The starting design was a 120-residue nanobody aimed at an L,D-TPase catalytic domain-containing protein from Bdellovibrionales bacterium RIFOXYC1_FULL_39_130. It sat with CDR3 and part of its framework against a helix of the target, and with CDR2 against neighboring loops and a second helix. Nothing here was measured in an experiment: the structures and the binding effects are all computed predictions.

Target sequence: MPELVEERSPNQKADLIFISKSTRQLFLMKNGEAFKEYRISLGLNPTGSKLYKGDFRTPEGLYTISAHEPNSDYHKALRISYPDKNDIKRANDLSKSPGGDIMIHGETNDPGILAKILEALGFENYEDISNDFIYRFNWTRGCIAVRNNEVEEIYNAVKDGTKIWIQP

Starting nanobody: QVQLQESGGGLVQAGGSLRLSCAASGRTEQANVMAWFRQTPGKEREFVAAILRIGGDTLYADSVKGRLTISRGNAKNTVSLQMNVLKPDDTAVYYCAAIWVDDDGVSRYWGQGTQVTVSS

The predicted pose of the binder on its target:
């Protein structure tokens, strides 16, 4: 686990995003040092790397940020380069689609799958639930979710091509 | 085909305890969320507690926080509801639910229910 350094700058850029799934943390890194940390939500099935579409797992491994998406249903989003060639082969060996559209994203007024889960549990909408869901409940189909202000910070701190390292 | 099997209900005096169990089989073994609901006659089922199958994150209705605890059971594909300091208002049929999400939406499958009766 990286140690967080005390230096903070609104314009600090990262050369690596490091994600620990087991601790549900995302770190922005520069020259081997973490300068920012966020608590994240993962796929509904948070253990094990994504194998195919519909398994609700978040990928593990080394990827890149492939696109910035300023107009996302989840506020803003950063697209991750899942699936790679190995992901595709592994899914095909199982006769499944590898899936895609894995992103780091924010919240939404209509959070899709989270809203459906909350409705099934008897809650009216996302805003009626304490922020504990952001930190305690993995609710995505495989994406990595943070709060809206947090995705803004991450969006502005990285460029397309930045490496992202997603660990168990 | 039996997919959710509840057990552990019964009659208990106020202040007492019960442990409910729910065993999932078949398709419900793959549920993303396991939950307990309860229902009194003439009312809609109300949420009690939920747990993620993987990771174990939990959520509780405010009315049961601190008294009821959802957890993974000892047997594979089971969840338990430990019910402590029971009150007459906890009298209800308790239903296990399996909830999963796919591209078409949210699916929810109910068990048959188990009666919990709390006497004064």
């Amino acid at each position: 686990m990286p140690e967080l350094v005390e230096e903070r700058s609104p314009n600090q850029k990262a050369d690596l995003i490091f994600i620990s799934k087991s601790t549900r943390q995302l770190f922005l890194m520069k020259n081997g040092e973490a300068f920012k940390e966020y608590r994240i939500s993962l796929g509904l099935n948070p253990t094990g790397s994504k194998l195919y579409k519909g398994d609700f797992r978040t990928p593990e491994g080394l990827y890149t940020i492939s696109a910035h998406e300023p107009n996302s249903d989840y506020h803003k989003a950063l697209r991750i380069s899942y699936p790679d060639k190995n992901d595709i082969k592994r899914a095909n060996d199982l006769s499944k689609s590898p899936g895609g559209d894995i992103m780091i994203h924010g919240e939404t007024n209509d959070p899709g799958i989270l809203a459906k889960i909350l409705e099934a549990l008897g809650f009216e909408n996302y805003e009626d639930i304490s922020n504990d869901f952001i930190y305690r409940f993995n609710w995505t189909r495989g994406c990595i979710a943070v709060r809206n202000n947090e995705v803004e910070e991450i969006y502005n701190a990285v460029k397309d091509g930045t490496k992202i390292w997603i660990q168990p | 085909q039996v997919q959710l099997q509840e057990s552990g209900g019964g009659l208990v005096q106020a202040g007492g305890s019960l442990r409910l169990s729910c065993a999932a089989s078949g398709r419900t073994e793959q549920a993303n969320v396991m939950a307990w609901f309860r229902q009194t006659p003439g009312k809609e089922r109300e949420f009690v507690a939920a747990i993620l199958r993987i990771g174990g994150d939990t959520l509780y209705a405010d009315s049961v926080k601190g008294r009821l605890t959802i957890s993974r059971g000892n047997a594979k594909n089971t969840v338990s509801l430990q019910m402590n300091v029971l009150k007459p208002d906890d009298t209800a049929v308790y239903y296990c639910a399996a909830i999963w999400v796919d591209d078409d939406g949210v699916s929810r499958y109910w068990g048959q229910g188990t009666q919990v009766t709390v006497s004064s």

Numbering is sequential along each chain and follows no antibody scheme. Nanobody Phe37, Phe47, Ala50 and Ile99 surrounded target Leu121, while Val101 reached a hydrophobic patch formed by target Leu44, Phe56, Ile113 and Ile117. Nanobody Asp57 and Asp103 made salt bridges to target Arg24 and Arg141, respectively. Each mutant was built on the running best and compared with it.

The first mutant had lysine in place of Val101, the CDR3 residue on that hydrophobic patch. Predicted binding was weaker, and the starting design stayed. No reliable pose emerged, so there were no new contacts to inspect. A likely reason was that lysine brought a charge among nonpolar side chains, where it would lose contact with water and gain little in return.

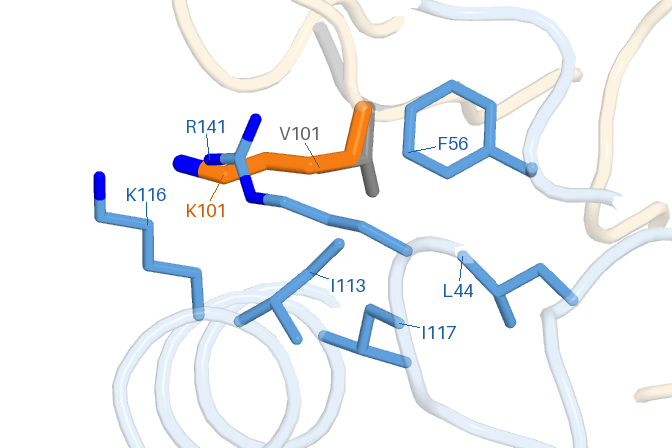
Lysine (orange) in place of Val101 (gray), laid onto the earlier pose, with target Leu44, Phe56, Ile113, Lys116, Ile117 and Arg141 in blue. Only one of the repeated predictions is pictured each time, with dashes for its possible hydrogen bonds; only those that persist from model to model count as bonds in the text.

The second mutant combined phenylalanine in place of Asn32, tyrosine in place of Ile54, aspartate in place of Gly55 and asparagine in place of Asp57. Asn32, in CDR1, had no consistent contact. In CDR2, Ile54 lay against target Asn45 and Pro46, Gly55 grazed Pro46, and Asp57 paired with Arg24 and touched Phe137. The combination was predicted to be beneficial and became the running best.

Phe32 now rested on target Leu44 and Phe56, and Tyr54 covered Leu44, Asn45 and Pro46. Asp55 hydrogen-bonded to target Asn138, and Asn57 to the backbone of Arg136. Nanobody Val106 gained target Ile113, while Val101 lost Leu44 and both original salt bridges disappeared. The added packing and hydrogen bonds may have outweighed those losses, but no single mutation could be credited.

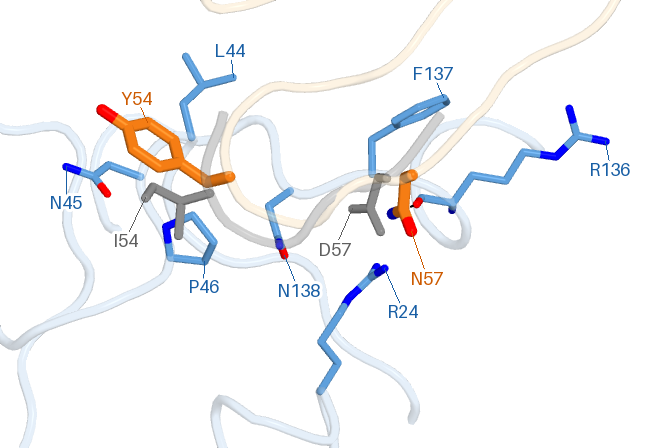
Tyrosine in place of Ile54 and asparagine in place of Asp57, with target Arg24, Leu44, Asn45, Pro46, Arg136, Phe137 and Asn138.

Next came threonine in place of Tyr54, whose ring lay along the target loop from Leu44 to Pro46. This mutant was expected to be a weaker binder, so tyrosine stayed. Its pose was too uncertain to read. Threonine keeps a hydroxyl but is much shorter, and it probably could not cover the same surface.

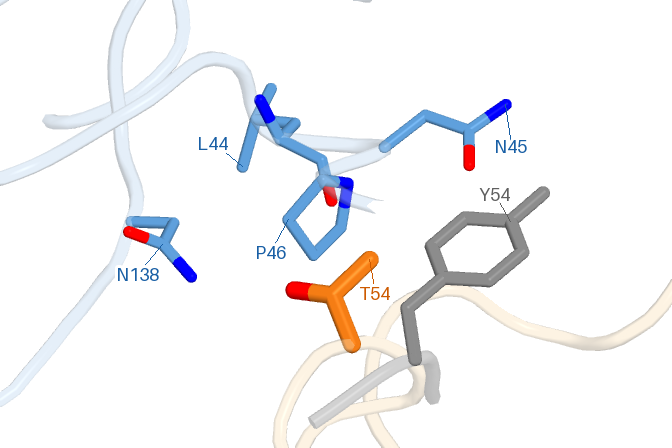
Threonine in place of Tyr54, laid onto the earlier pose, with target Leu44, Asn45, Pro46 and Asn138.

Another CDR2 mutant had phenylalanine in place of Leu52, which touched only target Phe137 in the running best. Predicted binding was stronger, and the mutation was carried forward. Phe52 kept that contact and also reached target Leu114 and Ile117. The larger ring seemed to fill nonpolar space that leucine had left open.

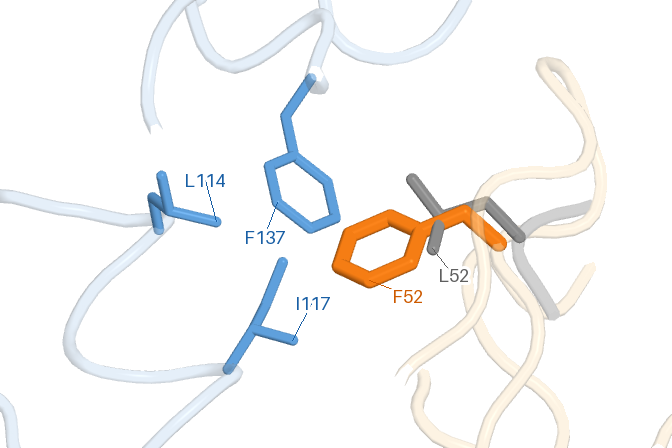
Phenylalanine in place of Leu52, with target Leu114, Ile117 and Phe137.

Isoleucine in place of Tyr54 then restored the starting residue at a position where the ring now touched target Asn45 and Pro46. The reversal was predicted to be deleterious and was dropped. Ile54 reached only Pro46. Together with the threonine result, this suggested that the loop suited a broad, flat side chain better than a short, branched one, whether polar or hydrophobic.

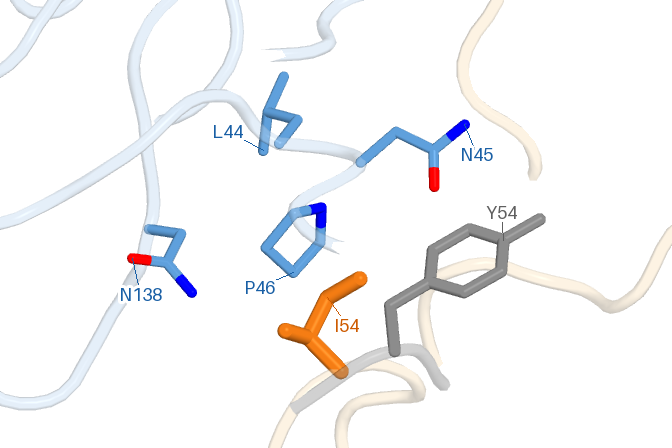
Isoleucine in place of Tyr54, with target Leu44, Asn45, Pro46 and Asn138.

The following mutant carried leucine in place of Phe32, glycine in place of Leu59, leucine in place of Ile99 and phenylalanine in place of Val106. On the target, Phe32 had touched Leu44 and Phe56, and Leu59 of CDR2 had touched Phe133 and Phe137. In CDR3, Ile99 had rested on target Leu121, and Val106 on Ile113, Lys116 and Ile117. Predicted binding was far weaker, and none of the four was kept. The complex could not be modelled with confidence. Removing the side chain at 59, shrinking 32, reshaping 99 or crowding the helix at 106 could each have contributed.

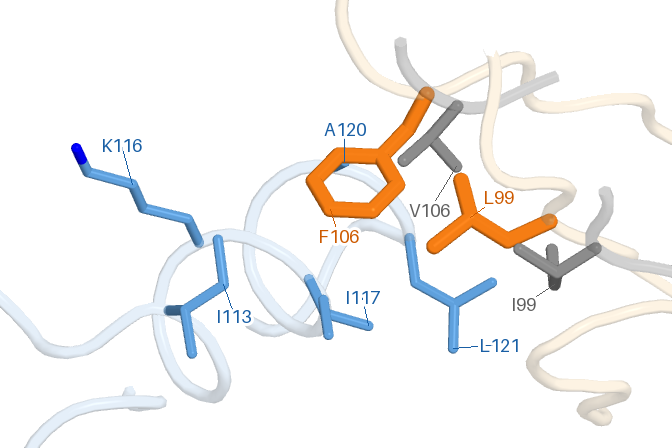
Phenylalanine in place of Val106 and leucine in place of Ile99, with target Ile113, Lys116, Ile117, Ala120 and Leu121.

Serine in place of Asp55 altered the residue that was then hydrogen-bonded to the backbone of target Asn138. It was predicted to be harmful, and aspartate remained. Ser55 only brushed target Pro46, and framework Phe47 lost its contact with target Leu121. Serine can form hydrogen bonds too, but it was probably too short to stand in for the carboxylate.

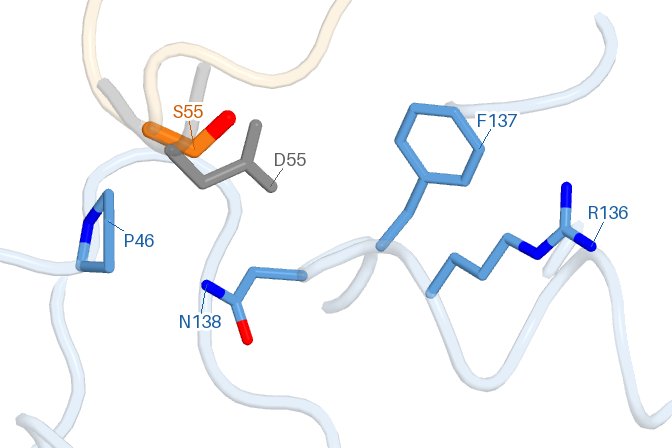
Serine in place of Asp55, with target Pro46, Arg136, Phe137 and Asn138.

In CDR1, glutamate in place of Phe32 changed the side chain resting on target Leu44 and Phe56. The mutant was expected to bind more weakly and was set aside. Glu32 made only marginal contact with Leu44 and none with Phe56. As with lysine at 101, a charge appeared to be a poor match for this patch.

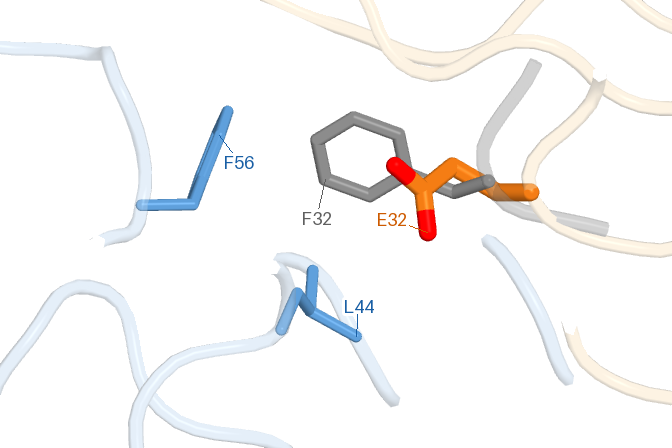
Glutamate in place of Phe32, with target Leu44 and Phe56.

One position along came isoleucine in place of Val33, which lay against target Leu121. This was predicted to be helpful and became the running best. Ile33 itself only skimmed target Ile117 and Leu121, but its surroundings shifted. Nanobody Phe52 gained target Leu44 and Phe133 while losing Ile117, Ala50 lost Leu121, and Leu59 lost Phe133. Nanobody Glu44 also came near the like-charged target Glu124. The extra methylene may have improved the overall fit, though these mixed changes did not clearly explain the gain.

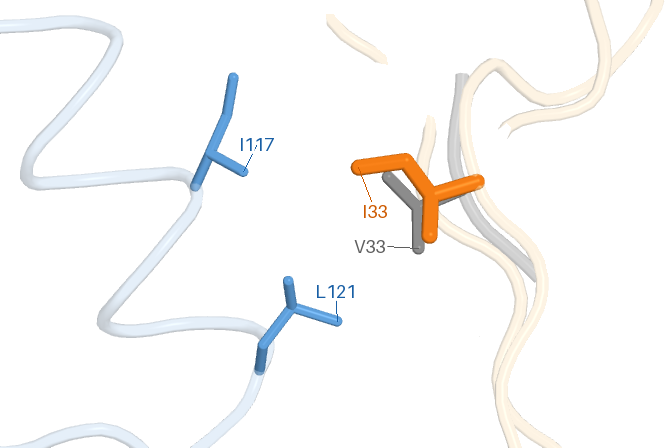
Isoleucine in place of Val33, with target Ile117 and Leu121.

Glycine in place of Gln30 involved a CDR1 residue with no lasting target contact. Predicted binding was stronger, so glycine was kept. Gly30 made no consistent contact either, but nanobody Val106 gained target Ile117, and the close approach of the two glutamates disappeared. Glycine allows backbone angles that other residues disfavor and may have let the loop settle differently. Any such effect was indirect.

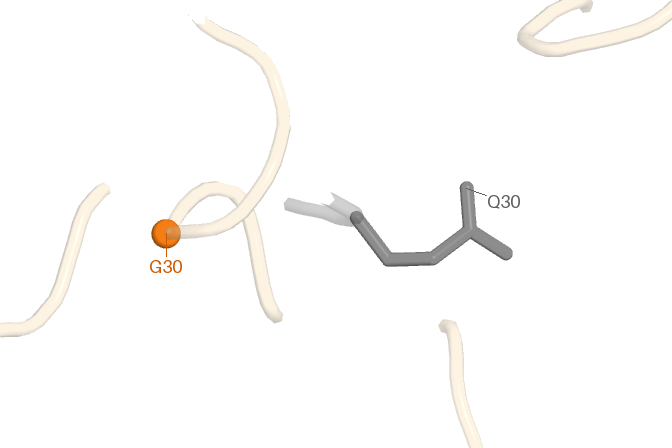
Glycine in place of Gln30, with the old binder laid onto the new pose and no target residue near enough to draw.

With Gly30 present, the next mutant had valine in place of Ile33, which by now sat against target Ile117. It was expected to be a much weaker binder, and isoleucine stayed. Val33 moved to target Leu121, and nanobody Ala50 regained Leu121, echoing the earlier arrangement. Both comparisons therefore favored isoleucine, perhaps for its reach toward Ile117, although the contacts did not account for so large a drop.

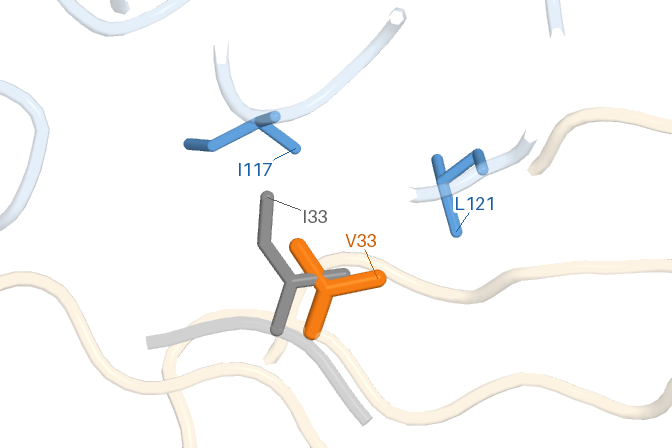
Valine in place of Ile33, with target Ile117 and Leu121.

Another mutant combined aspartate in place of Ile33, valine in place of Phe52, methionine in place of Asp55 and aspartate in place of Val106. On the target, Ile33 had touched Ile117, Phe52 had touched Leu44, Phe133 and Phe137, Asp55 had hydrogen-bonded to Asn138, and Val106 had touched Lys116 and Ile117. The set was predicted to be strongly deleterious and was discarded. It gave no dependable pose. Two charges near target Ile117, a missing ring and a lost hydrogen-bonding group were all plausible causes, but their effects could not be separated.

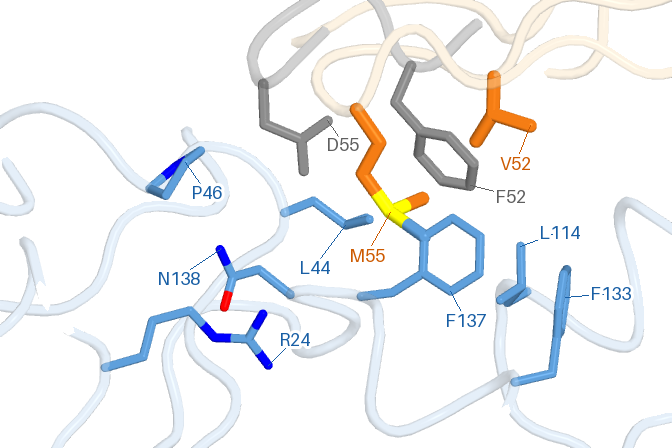
Valine in place of Phe52 and methionine in place of Asp55, with target Arg24, Leu44, Pro46, Leu114, Phe133, Phe137 and Asn138.

Aspartate in place of Glu29 shortened a CDR1 side chain that had no regular partner on the target. The mutation was predicted to be neutral, and the running best was unchanged. Asp29 found no partner either. Keeping the same charge away from the interface presumably disturbed little.

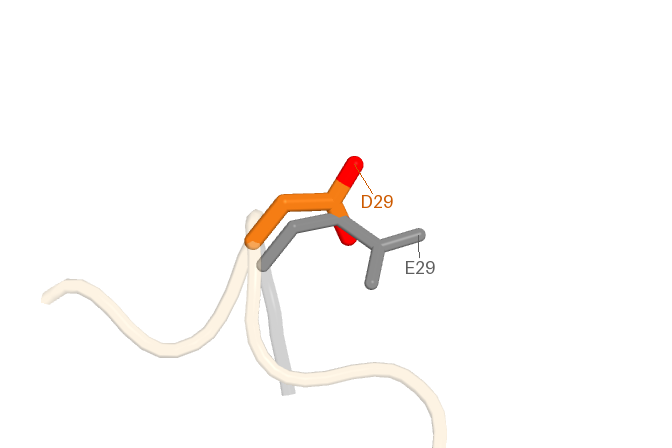
Aspartate in place of Glu29, with no target residue close enough to be shown.

In CDR3, leucine in place of Arg108 replaced a residue that lay against target Ala120 and hydrogen-bonded to its backbone. Predicted binding was much weaker, so arginine was retained. Leu108 made only glancing contact with Ala120, and nanobody Val106 lost target Ile117. Backbone carbonyls near the end of a helix often lack partners, and arginine probably supplied a hydrogen bond that leucine's side chain could not.

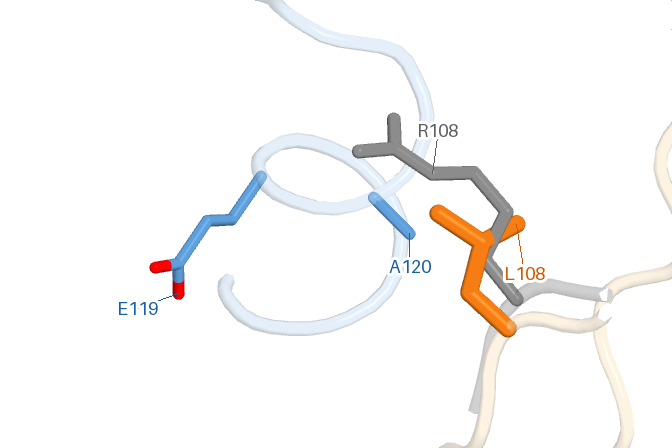
Leucine in place of Arg108, with target Glu119 and Ala120.

Threonine in place of Ala35 enlarged a residue at the end of CDR1 that lightly touched target Leu121. It was predicted to be harmful and was not kept. Thr35 touched Leu121 just as lightly, so the contacts offered no explanation. A branched, polar side chain may have fitted poorly among the nanobody residues around that leucine.

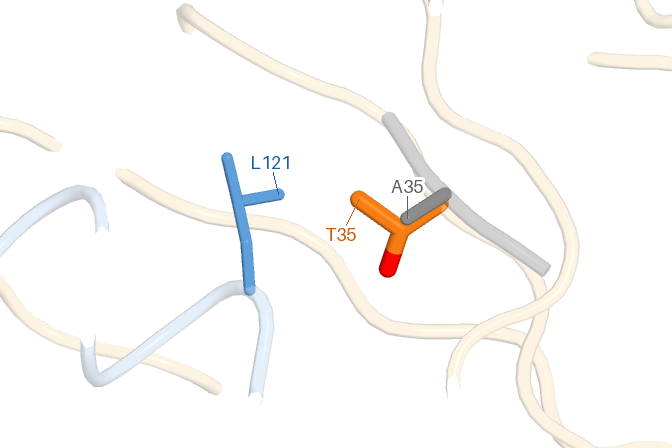
Threonine in place of Ala35, with target Leu121.

The best design overall was the one reached with Gly30, which also carried Phe32, Ile33, Phe52, Tyr54, Asp55 and Asn57. Its predicted binding was far stronger than that of the starting design, and its interface was modelled with confidence.

Final nanobody: QVQLQESGGGLVQAGGSLRLSCAASGRTEGAFIMAWFRQTPGKEREFVAAIFRYDGNTLYADSVKGRLTISRGNAKNTVSLQMNVLKPDDTAVYYCAAIWVDDDGVSRYWGQGTQVTVSS

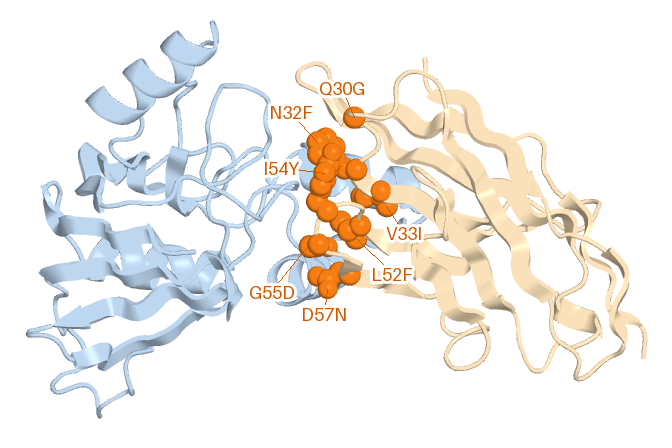
The whole final complex, with the target in pale blue, the nanobody in pale orange and the side chains that differ from the start as orange spheres.

The predictions favored broad hydrophobic coverage of this target. Nanobody Phe32 and Val101 covered target Leu44 and Phe56, Ile33 and Val106 met Ile117, and Phe37, Phe47 and Ile99 surrounded Leu121. Phe52 and Leu59 lay against target Phe133 and Phe137. Aromatic rings were preferred at nanobody positions 32, 52 and 54, the last along the loop at target Asn45. Isoleucine was preferred at 33, alanine at 35 and glycine at the noncontacting position 30.

Around that core, the predictions favored hydrogen bonds from nanobody Asp55 to target Asn138 and from Arg108 to the backbone of target Ala120. Asn57 and the backbone of Asp102 added bonds to target Arg136 and Arg141, though neither was tested alone, and the design improved without keeping its original salt bridges. The changes to avoid, by these predictions, were charges at nanobody positions 32 and 101, smaller side chains at 33 and 54, a bulkier polar one at 35, and loss of the hydrogen bonds at 55 and 108.